# Antibody Fv substitutions against a conjugal transfer protein

Target, a conjugal transfer protein or one domain of it: MEYKVQINSLDNFKAWSGGLTTLNTVRERGGVDTLTVICEDIFSGDIPTETTINDWLWFDSDFIYQALGYDDLLEAS

Starting Fv: VH: QVQLVQSGAEVKKPGASVKVSCKAFGYSFTNYIMHWVRQAPGQGLEWVGWITPVTGSTNYAQKFQGRVTMTRDTSISTAYMELSRLRSDDTAVYYCARQFDYSTALGIWGQGTMVTVSS VL: DIQMTQSPSSVSASVGDRVTIACRASESNIEGLNWYQQRPGKAPQLLIYAVDNLESGVPSRFSGSGSGTDFTLTINSLQPEDFATYYCQQEYNKRFTFGGGTKLEIK

This is the structural model for those sequences.
Amino acid sequence: MEYKVQINSLDNFKAWSGGLTTLNTVRERGGVDTLTVICEDIFSGDIPTETTINDWLWFDSDFIYQALGYDDLLEAS
Amino acid sequence: QVQLVQSGAEVKKPGASVKVSCKAFGYSFTNYIMHWVRQAPGQGLEWVGWITPVTGSTNYAQKFQGRVTMTRDTSISTAYMELSRLRSDDTAVYYCARQFDYSTALGIWGQGTMVTVSS
Amino acid sequence: DIQMTQSPSSVSASVGDRVTIACRASESNIEGLNWYQQRPGKAPQLLIYAVDNLESGVPSRFSGSGSGTDFTLTINSLQPEDFATYYCQQEYNKRFTFGGGTKLEIK
Repeated sequence: MEYKVQINSLDNFKAWSGGLTTLNTVRERGGVDTLTVICEDIFSGDIPTETTINDWLWFDSDFIYQALGYDDLLEAS
Repeated sequence: QVQLVQSGAEVKKPGASVKVSCKAFGYSFTNYIMHWVRQAPGQGLEWVGWITPVTGSTNYAQKFQGRVTMTRDTSISTAYMELSRLRSDDTAVYYCARQFDYSTALGIWGQGTMVTVSS
Repeated sequence: DIQMTQSPSSVSASVGDRVTIACRASESNIEGLNWYQQRPGKAPQLLIYAVDNLESGVPSRFSGSGSGTDFTLTINSLQPEDFATYYCQQEYNKRFTFGGGTKLEIK
């Protein structure tokens, strides 16, 4: 069963695993408000589940870092 | 009803390319990571890679890097895997599989697409 | 990538037997371990996720355990429908590897 998560800011999102790693990285750089806007734009028109948000944070971390201008984090390969 | 329906069997010659499709039903296609897994006749399962449908980001197993391209069309809820420069040892059933809730496990599988590569 | 060594490669057993299948990871820092069942001619099906969690509808005679590099799938009191091939799968850093499989055959 999917369920909907209402959040006002991703700072309130209870991330786990690699999603938490990404969210904490963004928190440390003060980018959570911008990340929240990006999340709302990516999922506009749909209400994502907790899994959807966490998987985006986790598996799309390079997309997120590029969008936030964290170019130093994109060099790992 | 959640299901993944794949395109039909393909017969190809060495050196050609193949593009397999996987259409999602019964769930929001962009909400879940899609994987591709193959199985040569009589052999085990082999992970090929994944795609995030919302952004199109991919990650491929090292063995396939440079020969595989995974894409999707969100308007028709369909994922694609293209494998180029085919060899006889690429003969396999190719599965799409959707990632599970709260886990990286593969909870929903397509029926498989047989790709035969022969002279 | 982390390699998964699955043993035995095949096993013959009778209905009612207890069977244990092992997977060993080449490194101890895997982040996920899952088990799949594949019946002949069919797609694989998720059986166990995150080491020891049964997928919905999976009978309680199946159980998973393990940590570090060593993981097991146990089937208590085999039923006719349990004769299939079983695969483990690891996840680490968003990359995935299957074990070589264990074919469980009727004796």

Binder residues carry H: for the heavy chain or L: for the light chain, and target residues have no prefix. Numbering is sequential along each chain. All structures and binding effects here were predicted by a model, and experiments might show something different.

The site was largely helical, mixing aromatic and acidic side chains. In the starting complex, H:Ile33, H:Trp50, H:Thr104, L:Lys94 and L:Phe96 surrounded Phe59. CDR-H2 hydrogen-bonded to Asp60 and lay against Ile42 and Phe43, while CDR-H1 met Thr52 and CDR-H3 reached Trp16, Glu50 and Thr51.

## H:F100S

H:Phe100 in CDR-H3, which only grazed Thr51, became serine. Predicted affinity increased, and this design became the running best. Serine made the same marginal contact, so the contacts did not explain the gain.

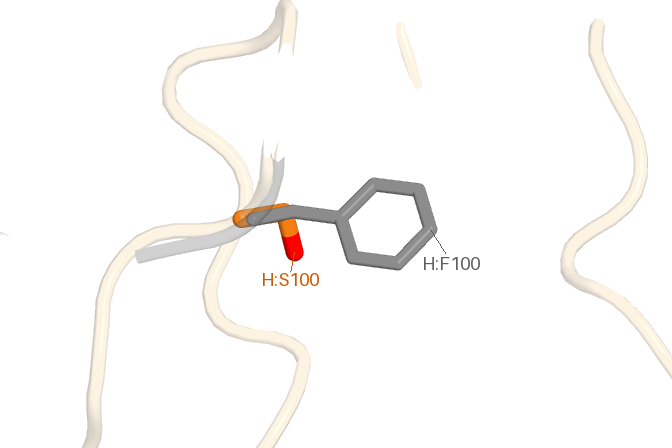
H:F100S, with the old side chain gray and the new one orange; target residues, blue in close-ups, are too distant to appear here. Only one of the repeated predictions is pictured each time, with dashes for its possible hydrogen bonds; a bond that most other predictions lack is treated as absent in the text.

## H:Y102T

Threonine replaced H:Tyr102 in CDR-H3. The tyrosine had rested against Trp16 and Glu50, hydrogen-bonding to Glu50 and, through its backbone, to Thr51. Predicted affinity fell below that of the running best. Threonine merely brushed Thr51, and a new hydrogen bond from H:Gln99 to Asp55 apparently could not make up for the missing ring and its contacts.

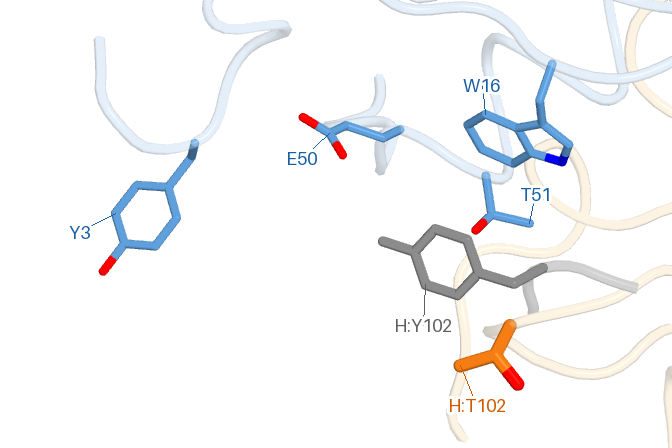
H:Y102T with target residues Tyr3, Trp16, Glu50 and Thr51.

## H:Y102S

The same tyrosine, the partner of Trp16, Glu50 and Thr51, was changed to serine. Predicted affinity decreased sharply. The complex could not be modelled reliably, leaving the new contacts unknown, though serine was plausibly too short to stand in for tyrosine.

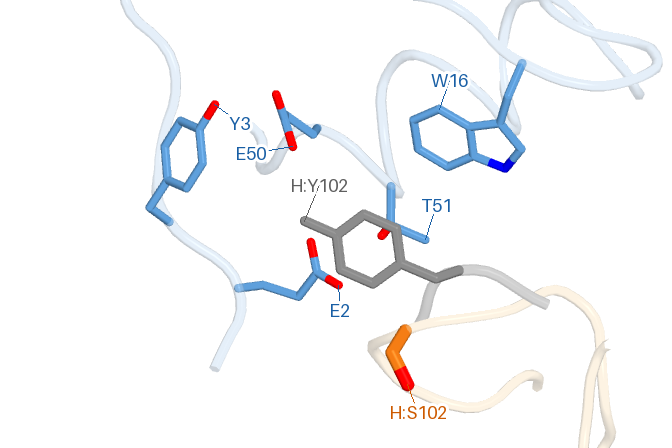
H:Y102S with target residues including Trp16, Glu50 and Thr51.

## H:Y102Q

Glutamine took the place of H:Tyr102 beside Trp16 and Glu50. The result was a large fall in predicted affinity. Only a faint contact with Thr51 remained at this position, and H:Val54 lost its packing against Phe43. Length and hydrogen-bonding capacity seemed insufficient without the aromatic ring.

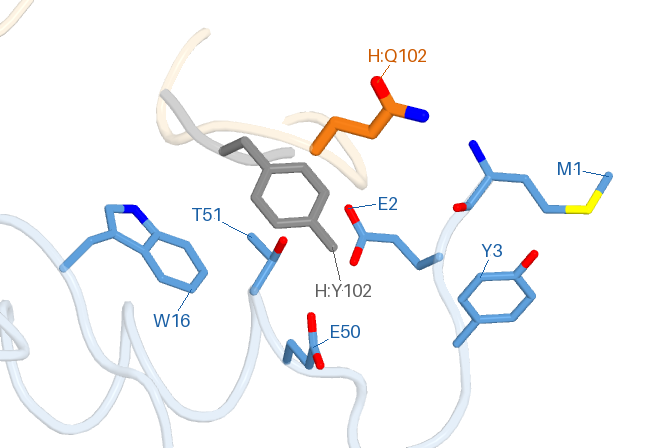
H:Y102Q with target residues including Tyr3, Trp16, Glu50 and Thr51.

## H:N31L, H:Q99R, L:R95K and L:F96G

Four substitutions came together. H:Asn31 in CDR-H1 had packed against Thr52 and bonded to it through the backbone, and H:Gln99 in CDR-H3 had skimmed Asp55 and Phe59. In CDR-L3, L:Arg95 had no persistent contact, while L:Phe96 lay against Phe59. Predicted affinity decreased, and none of the four was kept.

H:Leu31 added packing with Phe43, Asp46 and Pro48, and H:Arg99 formed a salt bridge with Asp55. However, neither L:Lys95 nor L:Gly96 engaged the target, and H:Tyr102 lost its Trp16 packing and Glu50 hydrogen bond. The lost aromatic contacts may have outweighed the gains, but no substitution was isolated.

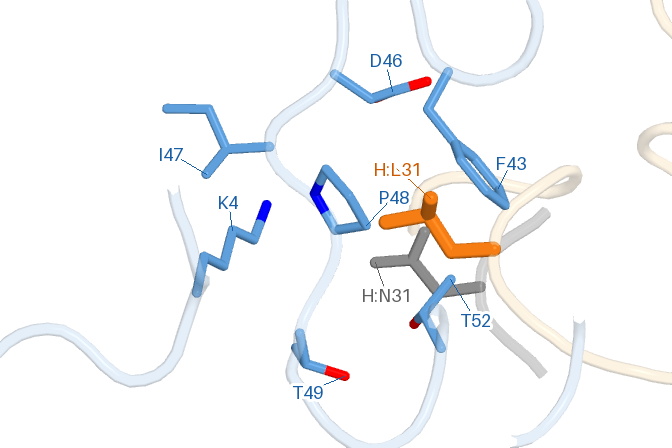
H:N31L with target residues including Phe43, Asp46, Pro48 and Thr52.

## H:T52I

H:Thr52 in CDR-H2, which touched and hydrogen-bonded to Asp60, became isoleucine. Predicted affinity rose, giving a new running best. Isoleucine gave up the hydrogen bond and packed against both Phe59 and Asp60. H:Thr55 traded packing against Asp60 for Ile42, and H:Ser28 met Asp46. A compact nonpolar side chain probably suited this spot because H:Thr55 and H:Ser57 already supplied Asp60 with polar partners.

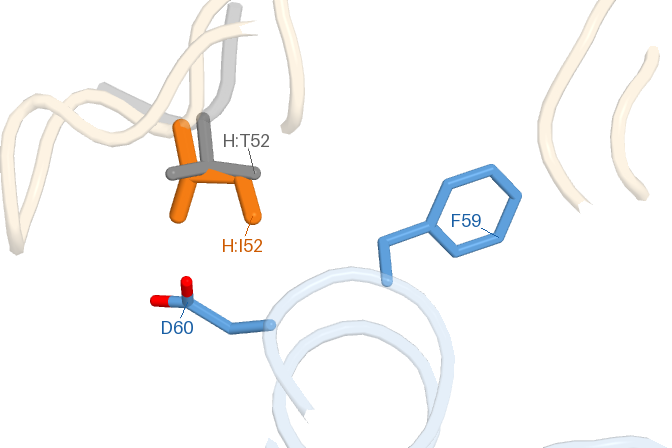
H:T52I with target residues Phe59 and Asp60.

## H:S28I, H:N31F, H:L106F and L:K94R

Before these substitutions, H:Ser28 in CDR-H1 touched and hydrogen-bonded to Asp46, and H:Asn31 held Thr52 and bonded to the Ile47 backbone. H:Leu106 in CDR-H3 made no lasting contact. L:Lys94 in CDR-L3 lay along Trp58 and Phe59 and bonded to Ser61. Together the changes increased predicted affinity, and all four entered the running best.

H:Phe31 spread across Phe43, Asp46, Ile47, Pro48, Thr49 and Thr52, keeping the backbone bond to Thr52. L:Arg94 retained lysine's contacts and added a hydrogen bond to the Phe59 backbone, consistent with arginine's extra donors. Neither H:Ile28 nor H:Phe106 held the target steadily. This design alone could not show which change mattered.

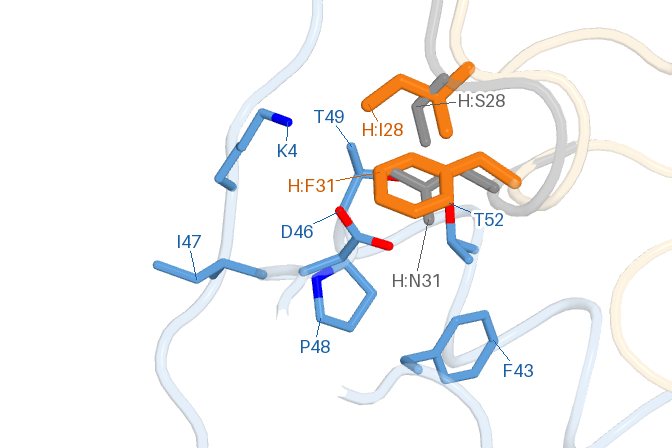
H:N31F and H:S28I with target residues including Phe43, Asp46, Ile47, Pro48 and Thr52.

## H:F31M

Methionine replaced H:Phe31, which had covered Phe43, Thr52 and the loop from Asp46 to Thr49. Predicted affinity fell. Methionine kept much of that surface but let go of Ile47 and Thr49, and H:Tyr102 lost its hydrogen bonds to Glu50 and Thr51. The cost may have come from this disturbance of CDR-H3.

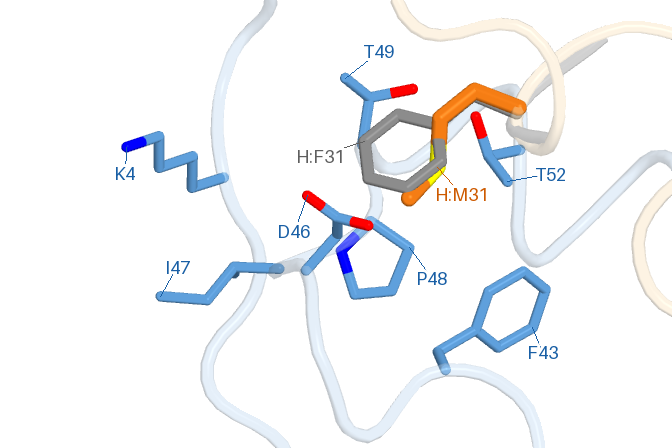
H:F31M with target residues including Phe43, Ile47, Pro48, Thr49 and Thr52.

## H:I28L, H:S57P, H:Y102N and H:T104P

Of the four residues changed here, H:Ile28 had no stable partner, H:Ser57 bonded to Asp60, H:Tyr102 engaged Trp16, Glu50 and Thr51, and H:Thr104 sat against Trp58 and Phe59. Predicted affinity fell steeply.

H:Pro104 preserved the packing and H:Leu28 grazed Asp46, but H:Pro57 lost the Asp60 hydrogen bond and H:Asn102 lost the tyrosine's contacts. The earlier single substitutions made position 102 a likely contributor, although the prolines could also have strained their loops.

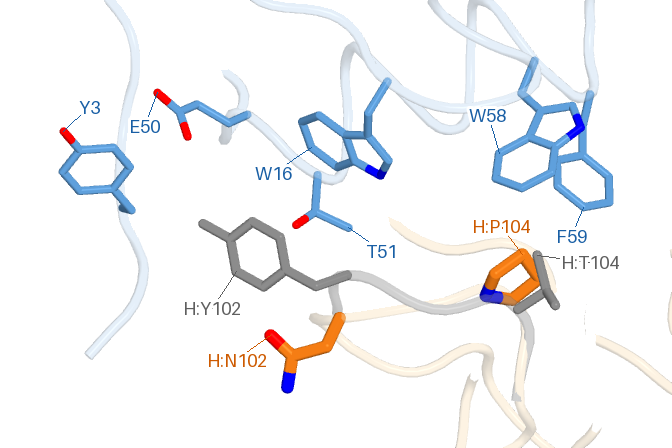
H:T104P and H:Y102N with target residues including Trp16, Glu50, Trp58 and Phe59.

## H:I52M

H:Ile52, seated against Phe59 and Asp60, was changed to methionine. Relative to the running best, predicted affinity decreased. Methionine kept Asp60 but exchanged Phe59 for Trp56. Its longer, more flexible chain probably fitted less well than a compact branched one.

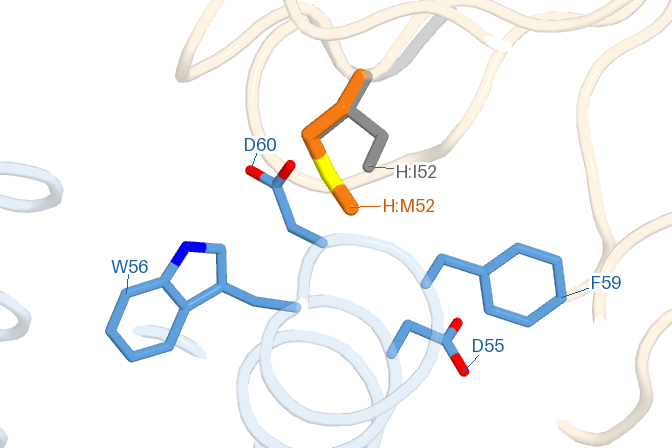
H:I52M with target residues Asp55, Trp56, Phe59 and Asp60.

## H:I52V

Valine removed one carbon from H:Ile52 at its contact with Phe59 and Asp60. Predicted affinity was essentially unchanged, and isoleucine stayed. Valine packed only against Asp60, while H:Gln99 gained a hydrogen bond to Asp55. Direct contact with Phe59 therefore seemed dispensable here, and a nonpolar, β-branched shape better explained the series.

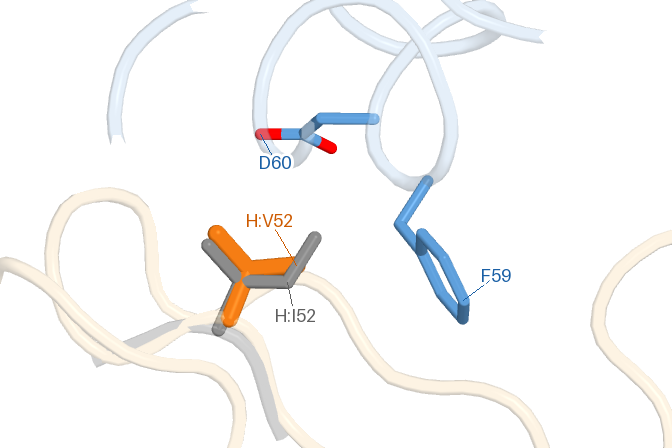
H:I52V with target residues Phe59 and Asp60.

## H:F31N

H:Phe31, with its broad footprint from Phe43 to Thr52, was returned to the starting asparagine. Predicted affinity held about level, and the running best kept phenylalanine. Asparagine packed only against Thr52, retained the backbone bond there and hydrogen-bonded to the Ile47 backbone. That polar bond may have offset the lost packing. The result also suggested that the earlier gain involving H:N31F owed more to one or more of its three companion substitutions.

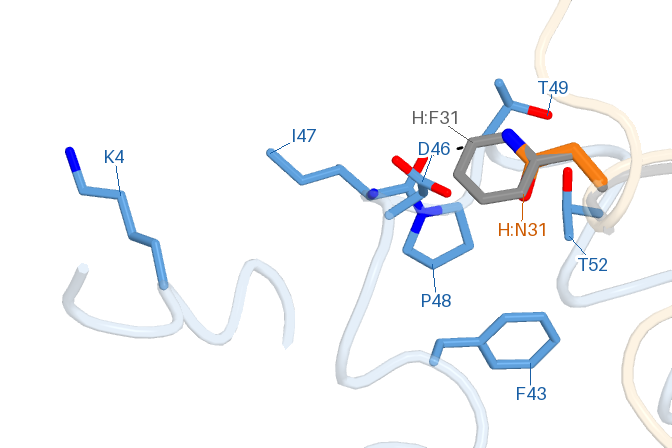
H:F31N with target residues including Phe43, Ile47, Pro48 and Thr52.

## L:F96Q

Glutamine replaced L:Phe96, whose ring had rested on Phe59. A decrease in predicted affinity followed. Glutamine found no lasting partner on the target, H:Tyr102 lost its Trp16 packing and Glu50 bond, and H:Phe31 lost Thr49. The ring likely both covered Phe59 and helped position the neighboring heavy-chain contacts.

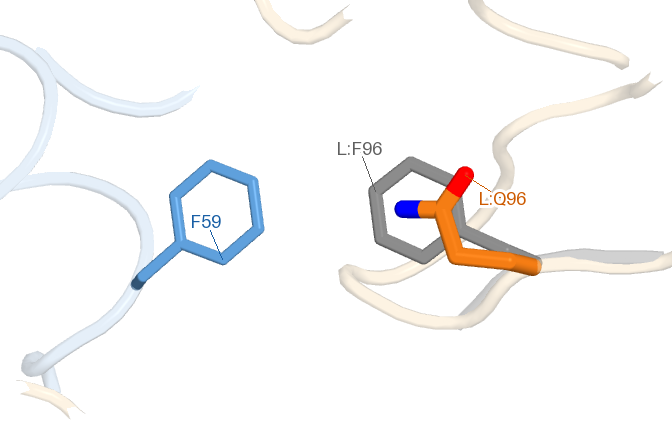
L:F96Q with target residue Phe59.

## H:V54F

H:Val54 in CDR-H2, which lay against Ile42 and Phe43, became phenylalanine. Predicted affinity decreased greatly. The ring touched the same two residues, while H:Thr55 lost contact with Phe63. The patch probably had too little room for the added bulk, even though the chemistry remained hydrophobic.

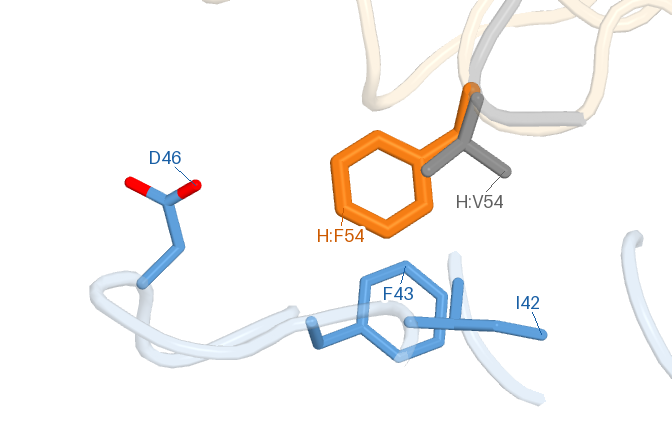
H:V54F with target residues Ile42, Phe43 and Asp46.

## L:E91Y

L:Glu91 in CDR-L3 had only a glancing contact with Trp58 and was changed to tyrosine. Predicted affinity fell far below that of the running best. Tyrosine hydrogen-bonded to Trp58 and packed against Trp58 and Phe59, so the contacts did not account for the loss. Crowding was one possibility.

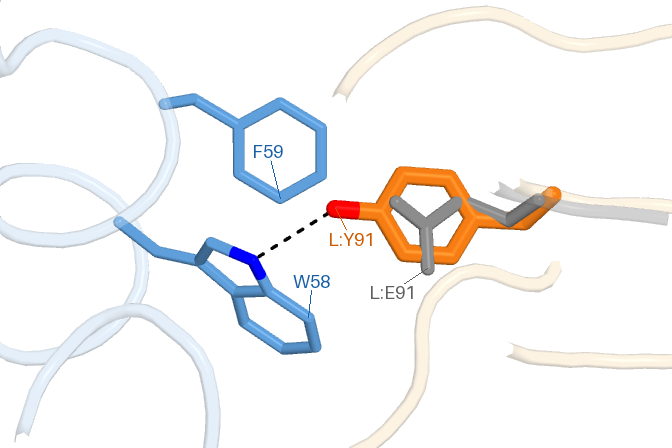
L:E91Y with target residues Trp58 and Phe59.

## L:E91N

Asparagine replaced the same glutamate at the edge of Trp58. Predicted affinity scarcely moved, and glutamate was retained. Asparagine lightly touched Trp58 and Phe59. L:Glu31 gained packing against Trp58, while L:Arg94 lost its own along with its Ser61 bond. Modest size appeared to matter more than negative charge at position 91.

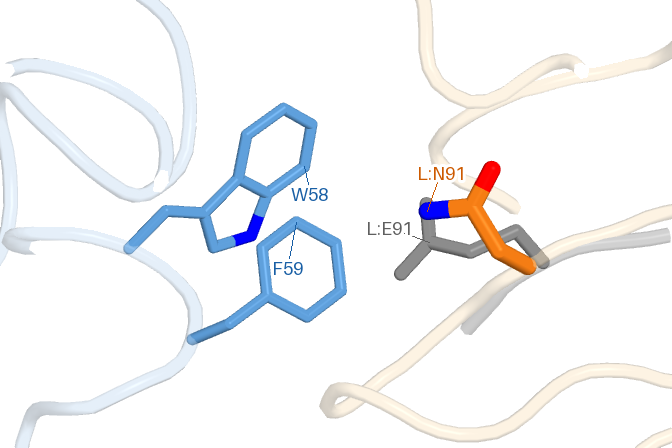
L:E91N with target residues Trp58 and Phe59.

## H:F31H, H:Y32T, H:I52Y and L:R94V

In the running best, H:Phe31 covered the patch around Pro48, H:Tyr32 had no regular target contact, and H:Ile52 met Phe59 and Asp60. L:Arg94 lay along Trp58 and Phe59, bonding to the Phe59 backbone and Ser61. Changing all four brought a large decrease in predicted affinity.

H:His31 lost Ile47 and Thr49, H:Thr32 remained unengaged, and H:Tyr52 left Phe59 for Trp56 and a bond to the backbone of target Thr52. L:Val94 kept the packing but neither hydrogen bond, and H:Tyr102 lost its bond to Thr51. Bulk at H:Tyr52 and the missing bonds were plausible causes that could not be separated.

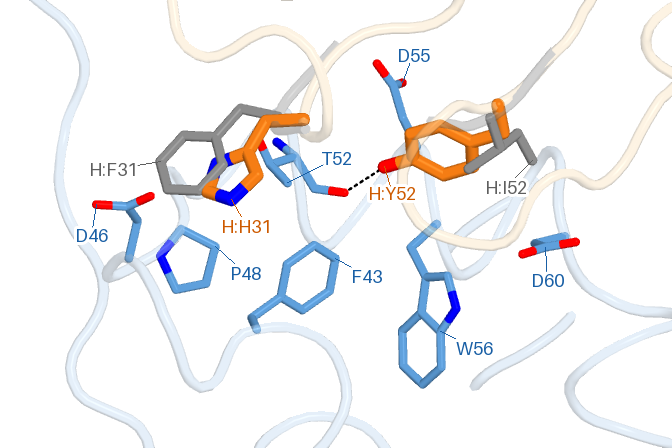
H:F31H and H:I52Y with target residues including Phe43, Pro48, Thr52, Trp56 and Asp60.

## H:F31V, H:Y32R, L:R94L and L:F96Q

This design altered H:Phe31 on the Pro48 patch, its unengaged neighbor H:Tyr32, and two partners of Phe59, L:Arg94 and L:Phe96. Predicted affinity fell sharply. No dependable binding arrangement emerged, so new contacts could not be assigned. L:F96Q had been unfavorable alone and probably contributed.

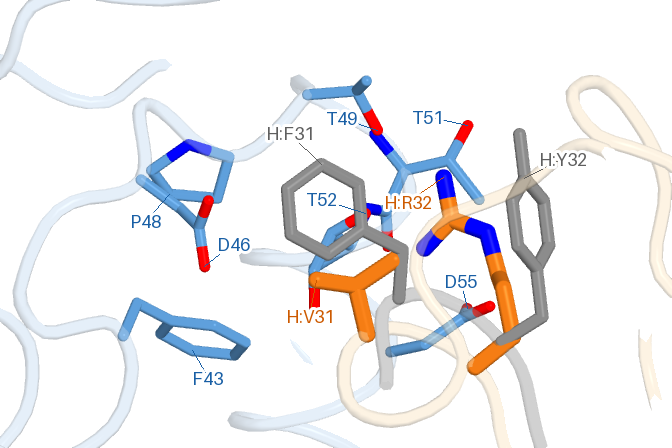
H:F31V and H:Y32R laid onto the earlier design's pose, with target residues including Phe43, Pro48, Thr52 and Asp55.

## The overall best design

The best design carried H:S28I, H:N31F, H:T52I, H:F100S, H:L106F and L:K94R. Its predicted affinity was far above that of the start, and its interface was modelled with confidence.

Sequence: VH: QVQLVQSGAEVKKPGASVKVSCKAFGYIFTFYIMHWVRQAPGQGLEWVGWIIPVTGSTNYAQKFQGRVTMTRDTSISTAYMELSRLRSDDTAVYYCARQSDYSTAFGIWGQGTMVTVSS VL: DIQMTQSPSSVSASVGDRVTIACRASESNIEGLNWYQQRPGKAPQLLIYAVDNLESGVPSRFSGSGSGTDFTLTINSLQPEDFATYYCQQEYNRRFTFGGGTKLEIK

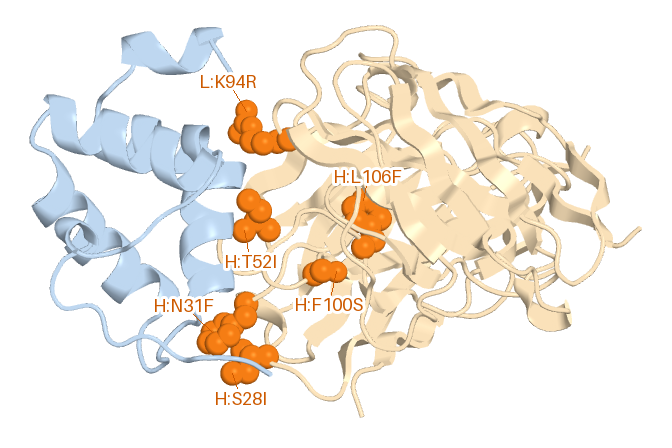
The whole final complex, with the target pale blue, the binder pale orange and side chains that differ from the start as orange spheres.

## What the predictions favored

The predictions favored enclosing Phe59 with H:Ile33, H:Trp50, H:Ile52, H:Gln99, H:Thr104, L:Arg94 and the aromatic ring of L:Phe96. A second anchor was H:Tyr102, which combined ring packing against Trp16 with hydrogen bonds to Glu50 and Thr51.

In CDR-H2, they favored isoleucine or valine at position 52 and the small H:Val54 against Ile42 and Phe43, with the hydroxyls of H:Thr55 and H:Ser57 serving Asp60. Heavy position 31 accepted phenylalanine or asparagine better than methionine, and heavy position 100 preferred serine to phenylalanine. Light position 91 tolerated glutamate or asparagine. L:Arg94 offered both packing and hydrogen bonds, though its contribution was never isolated.

The predictions argued against removing the rings of H:Tyr102 or L:Phe96, lengthening H:Ile52 to methionine, and putting large aromatics in place of H:Val54 or L:Glu91. They favored side chains that fitted the available space and preserved both anchors over those that simply touched more of the target.